Substitutions in a minibinder against L-fucose mutarotase

The target is L-fucose mutarotase from Jannaschia.

Target sequence: MLIGLHPALNADVLHALRAMGHGDTLVLVDTNFPADSTGRRTTYGRSLSMENVDTRDAMDAILSLFPLDSFTDDFAATMAVVGDAATVPQVHLDAKAALEAVGETRRVPAVERFAFYKLSKAAYVIIQTGERRPYGNVMLRKGIVGPDGRAG

Starting binder sequence: HLSISELAQEFASAFPPENYADEQELMQLIDDLEEAEEEQARAARFGGSGAPRPRRRVRRALERILRFLRRRYPGNPEFAEAFREFRERVRRQ

Predicted complex (target, then binder):
């Protein structure tokens, strides 16, 4: 364990977050998502785990040190409910609340399921949480850190 | 012109599984088909006529998707018609 890090940030997750470049994406996924097969398709080459936290806690942990992309509108996305895209599950509201807690207020679109799986395969890494609610799937795009050590 | 996996996605979009667990199983099956098609395409570029193993993998992956979808919509006439049409489009590939 290191001083100043959220306790859910394990060594593998920290390695991936540091290795990601500007514009790379990560996808947080729930316990039912096909994380192993999807992760083998990503740049990282395997999925990672944050098994002891739900979506909100995982996002709080990651967002404590992960800069969000500010150069495009597609900095984040959730997966739309299959067959009912108008429904907003509570887990999506939890994800939005985590973003708002770090000052991020931009819209987070819910993306159609096959488009979301395509985004997931194009990601740098898939991180599976202990989230048991359906639709606990959130994509985040990495931004930059300026010379002052702040998000740019 | 759509690939077999794109045709399968198009068909599955019209007939979504009723629950989240079934949706995730379907996504896994479509992912397997897409991977098999990519393998077949690579083999065709380097092997000329395509290797038998990737072609067999594509057929098996597709058959799993078809079996999965058929089990979810028994006795649905819209599904039966769309399923027949889907099979014809795949056969022409």

All structures and binding effects described here are computed predictions rather than measurements.

What does E23Y, in the binder's second helix, do to the starting design?

Prediction: E23Y is predicted to destabilize the complex. The glutamate lies against target V82 and R113 and forms a salt bridge with the arginine. The tyrosine variant cannot be placed reliably, so its contacts are unknown, but lost charge and added bulk are both plausible causes. The starting design remains the template, the best design so far, from which each variant is made.

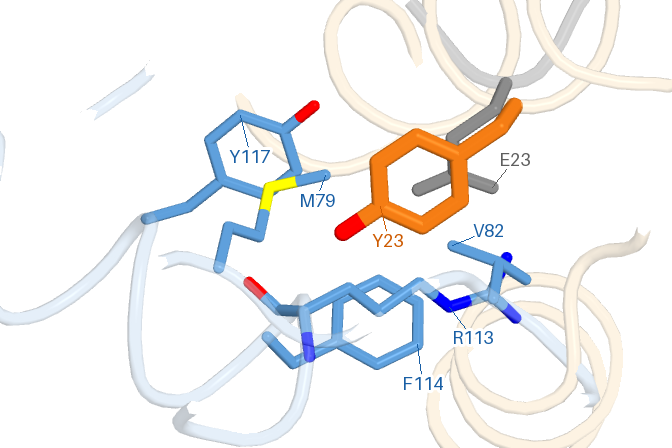
E23Y is laid onto the template's pose near target V82, R113 and F114, with the old side chain gray, the new one orange and target residues blue. Throughout, dashed lines are the polar contacts of just the one model drawn; the discussion ignores those that don't recur across predictions.

What if the same position takes a lysine, E23K?

Prediction: The modelled interface deteriorates, and the template keeps E23. No dependable binding mode emerges, though lysine would presumably bring a positive charge close to target R113. Together with E23Y, this suggests that the site prefers an acidic side chain.

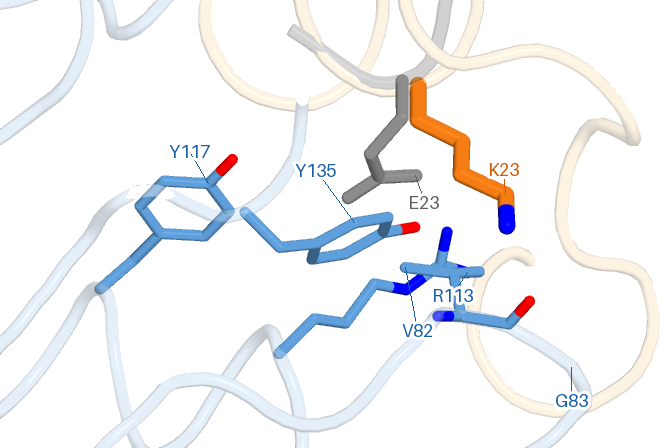
E23K is overlaid on the template's pose beside target V82, R113 and Y135.

How does M27E, a turn farther along helix 2, affect the complex?

Prediction: M27E is predicted to destabilize it and is dropped. Methionine rests against the aromatic rings of target F114 and Y117. The variant's position is uncertain, but a likely difficulty is the cost of stripping water from a carboxylate beside these rings.

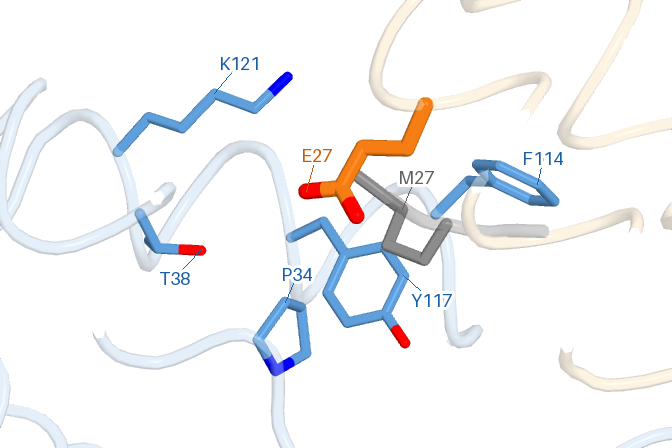
M27E is shown with target P34, F114, Y117 and K121.

What follows from A12D in the binder's first helix?

Prediction: Modelled stability is essentially unchanged, so A12 stays. Alanine hydrogen-bonds to target R113 through its backbone, whereas aspartate forms a salt bridge with R113 and contacts target F114. Binder P16, Y20 and E23 gain contacts with target V82, M79 and Y135, respectively. However, binder E23 loses its own salt bridge to R113, and binder Q24 its hydrogen bond to target Y117. The gains and losses appear to cancel.

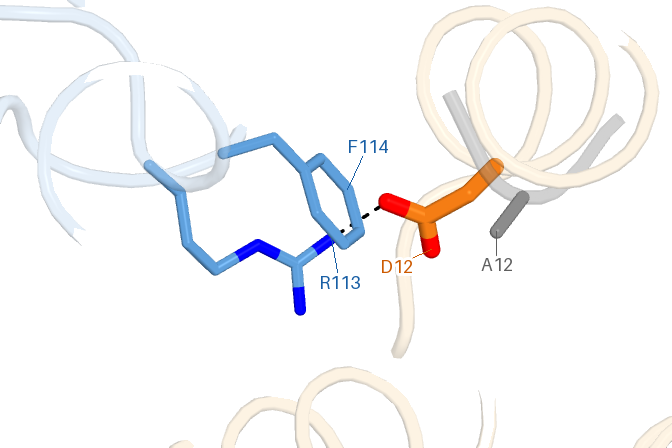
A12D appears beside target R113 and F114.

What happens when Y20V, E23Y and E38Y are combined in helix 2?

Prediction: The combination is predicted to destabilize the complex and is set aside. In the template, Y20 hydrogen-bonds to target D30, N137 and the backbone of Y135, while nestling against D30, N32, P134 and Y135. Valine has neither the reach nor the hydroxyl to do the same. The other substitutions remove the acids that pair with target R113 and R41. The variant has no trustworthy pose, and since E23Y is unfavorable alone, the effects of Y20V and E38Y remain unresolved.

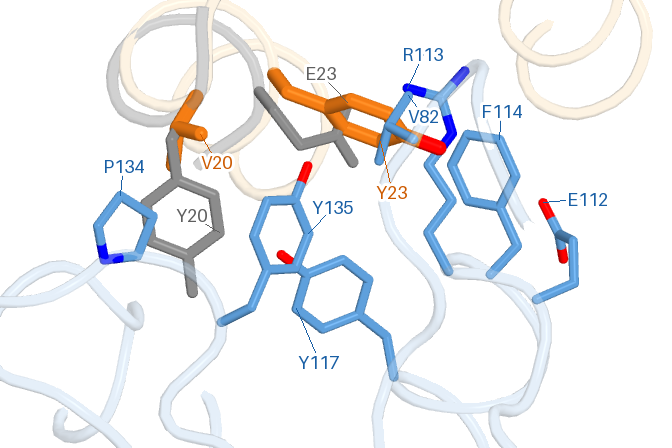
Y20V and E23Y are laid onto the template's pose among target V82, R113, P134 and Y135.

How does a variant carrying P16L, M27E and E34R fare?

Prediction: Its modelled interface deteriorates, and the template stands. Binder P16, in a loop, only grazes target V82 and R113, while M27 meets target F114 and Y117, and E34 in helix 2 pairs with target K121. The new contacts cannot be established. Arginine might repel K121, but M27E could account for the result without help from either companion.

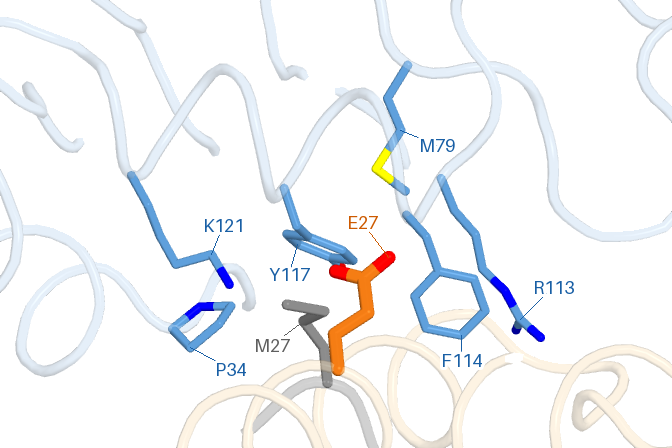
M27E is superimposed on the template's pose near target F114, Y117 and K121.

What does M27Q do at this position?

Prediction: M27Q is predicted to stabilize the complex, and the variant becomes the template. Glutamine keeps the contact with target Y117 and exchanges F114 for P34. Elsewhere, binder S13 meets target F114, and binder D32 and E34 gain salt bridges to target R40 and R41, respectively. Binder Q28 loses its hydrogen bond to target S37, and binder D31 its salt bridge to R41. Glutamine and glutamate are close in shape, so their opposite outcomes suggest that this site accepts polarity but disfavors negative charge.

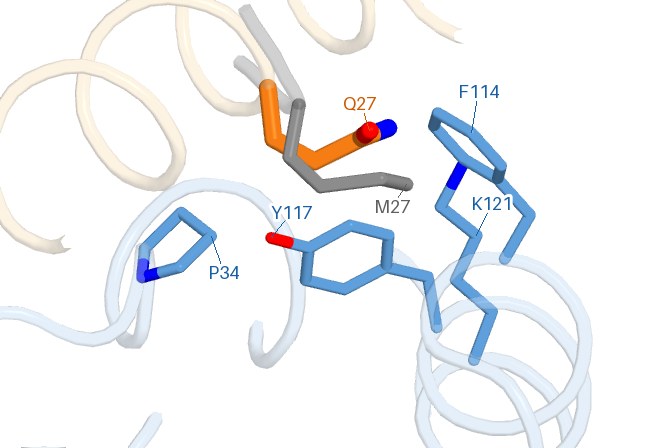
M27Q is shown among target P34, F114, Y117 and K121.

What is the effect of E35K in helix 2?

Prediction: The modelled interface deteriorates, so E35 is retained. The glutamate forms a salt bridge with target R40. Although the variant's placement is uncertain, reversing the charge probably turns that attraction into repulsion.

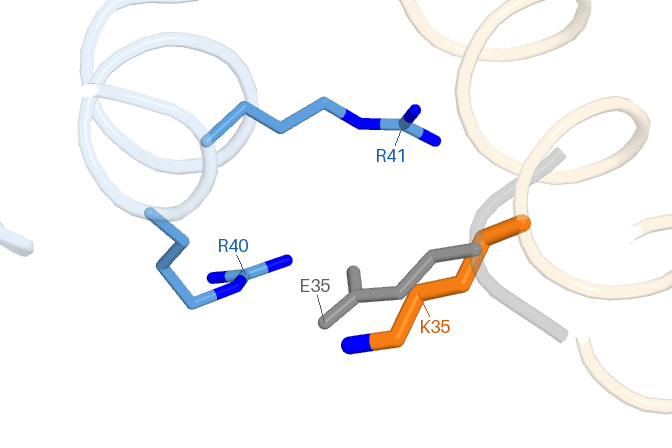
E35K appears with target R40 and R41.

How does the complex respond to Q9E in helix 1?

Prediction: The modelled interface improves, and E9 enters the template. Glutamine lies against target F114, whereas glutamate only brushes F114 and K121. These contacts do not explain the gain. Longer-range attraction to the lysine is possible, but no salt bridge is seen.

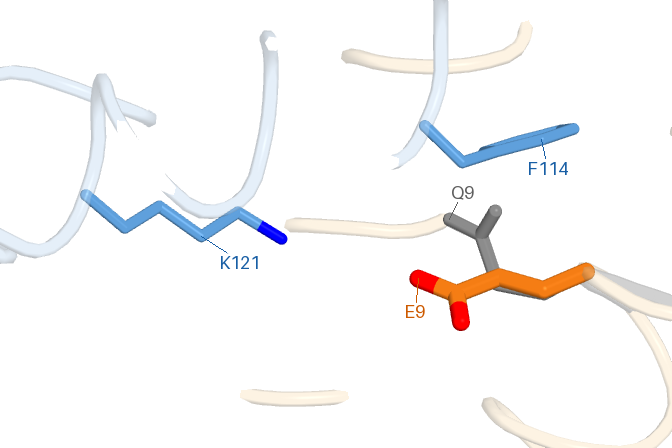
Q9E is shown near target F114 and K121.

What comes of D31N, which replaces an acid in helix 2 with its amide?

Prediction: D31N is predicted to stabilize the complex and is carried forward. Aspartate touches and hydrogen-bonds to target S37 and forms a salt bridge with target K121. Asparagine preserves the S37 contacts and hydrogen-bonds to target T38 and K121. An amide can both donate and accept hydrogen bonds, which may suit this hydroxyl-bearing patch.

Elsewhere, binder E23 gains a hydrogen bond to target Y135 and loses its salt bridge to R113, so that bridge alone may not explain the preference for E23. Binder A12 also loses its backbone hydrogen bond to target R113, and binder P16 its contact with target V82.

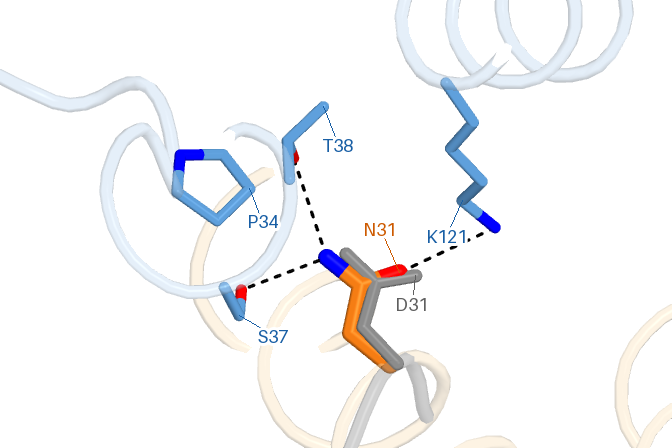
D31N appears with target S37, T38 and K121.

What does Q28D, also in helix 2, change?

Prediction: The modelled interface improves, and the template takes D28. Both side chains lie against target P34 and hydrogen-bond to target S37, a bond that Q28 has regained by this stage. The differences arise elsewhere, as binder A12 recovers its backbone hydrogen bond to target R113 and binder D32 its salt bridge to target R40. The shorter side chain may let the binder seat more favorably, though the local contacts do not establish this.

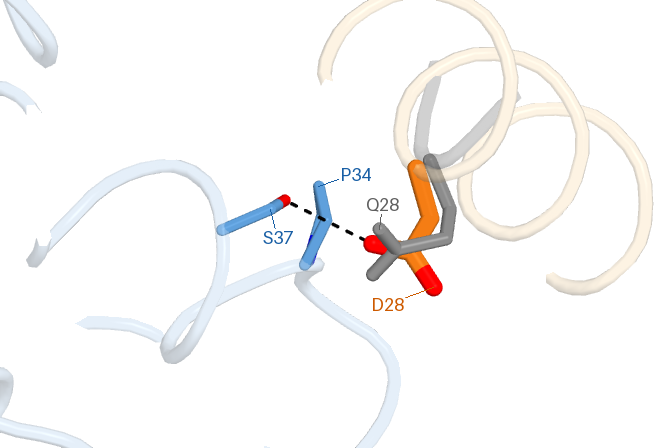
Q28D is shown beside target P34 and S37.

What results from making S13R, E18P and A21E together?

Prediction: The set is predicted to stabilize the complex, and all three join the template. In helix 1, arginine keeps serine's contact with target F114 and adds a salt bridge to target E112. Binder position 18, in a loop, has no persistent target contact before or after, and position 21 in helix 2 only skims target N32 in either form. The salt bridge is the most visible explanation, but proline could also stiffen the loop, and no variant separates the contributions.

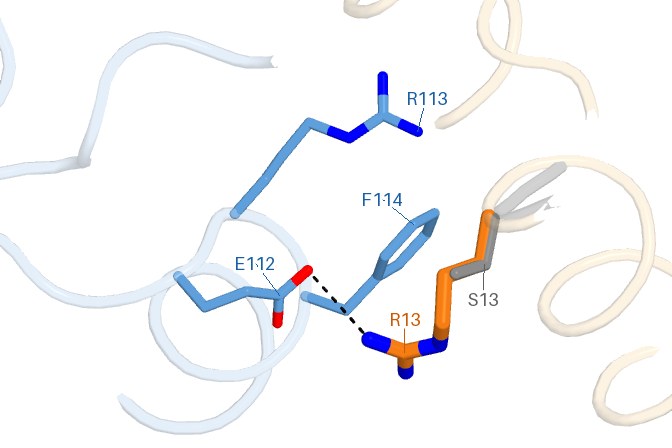
S13R appears with target E112, R113 and F114.

How do E9Y, Y20K and Q27F act in combination?

Prediction: They are predicted to destabilize the complex greatly, and none is kept. In the current template, E9 rests on target F114, Q27 lies against target P34 and Y117, and Y20 retains its hydrogen bonds to target D30, Y135 and N137. No reliable arrangement is found for the variant. Lysine cannot reproduce tyrosine's ring and hydroxyl, and the new aromatic residues may crowd their sites, but the loss cannot be assigned to any one substitution.

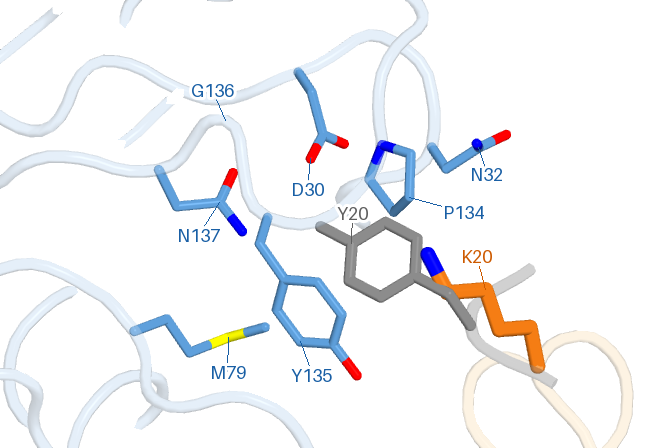
Y20K is shown among target D30, N32, P134, Y135 and N137.

What about E9K, R13Y and E23A together?

Prediction: The modelled interface deteriorates sharply, leaving the template as it is. R13Y and E23A remove the charges that pair with target E112 and R113, respectively, and alanine offers less surface to target V82. E9K puts a positive charge at a position that touches target F114 and lies near K121. Poorer charge matching is a reasonable inference, although the variant's contacts are unknown and the substitutions are not tested singly.

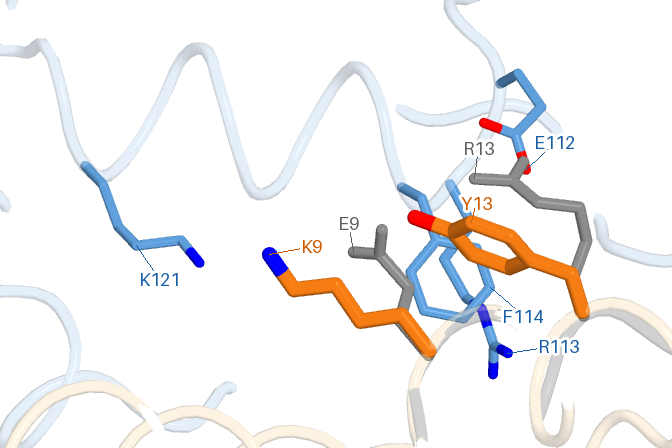
R13Y and E9K are laid onto the template's pose near target E112, F114 and K121.

What does A51L, in a binder loop, do?

Prediction: Modelled stability stays about the same, and A51 is retained. Neither alanine nor leucine makes lasting contact with the target, so the extra hydrophobic surface apparently has nothing to engage.

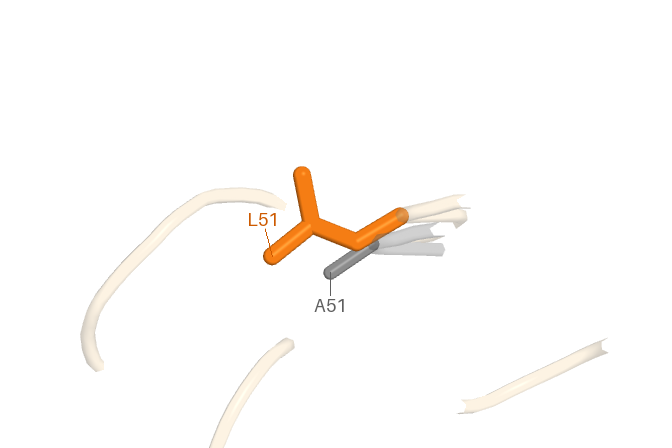
A51L is shown with no target residue close enough to be drawn.

The best design overall carries Q9E, S13R, E18P, A21E, M27Q, Q28D and D31N. Together they are predicted to stabilize the complex greatly relative to the start, and the interface is modelled with confidence.

Final binder sequence: HLSISELAEEFARAFPPPNYEDEQELQDLINDLEEAEEEQARAARFGGSGAPRPRRRVRRALERILRFLRRRYPGNPEFAEAFREFRERVRRQ

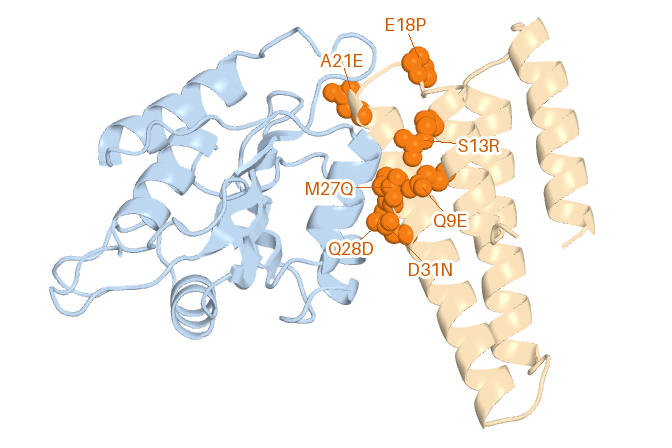
The whole final complex is shown with the target pale blue, the binder pale orange and the side chains that differ from the start as orange spheres.

The predictions favor a binder whose second helix carries most of the interface. Tyrosine at position 20 supplies a ring and hydroxyl for the target site around D30, Y135 and N137, although it is only ever replaced alongside other residues. Glutamate at 23 suits target V82 and R113, and glutamines at 24 and 27 lie against target P34 and engage Y117. Short polar side chains, D28 and N31, suit the patch around target S37 and T38. Acids at 32, 34, 35 and 38 complement target R40, R41 and K121. From helix 1, the favored design sets E9 and R13 against target F114, pairs R13 with target E112, and offers the A12 backbone to target R113.

The predictions disfavor tyrosine or lysine at binder position 23, glutamate at 27 and lysine at 35, and they give reason for caution in replacing Y20. They show no clear benefit from adding an acid at 12, where it may compete with E23 for target R113, or from enlarging loop residue 51, away from the interface.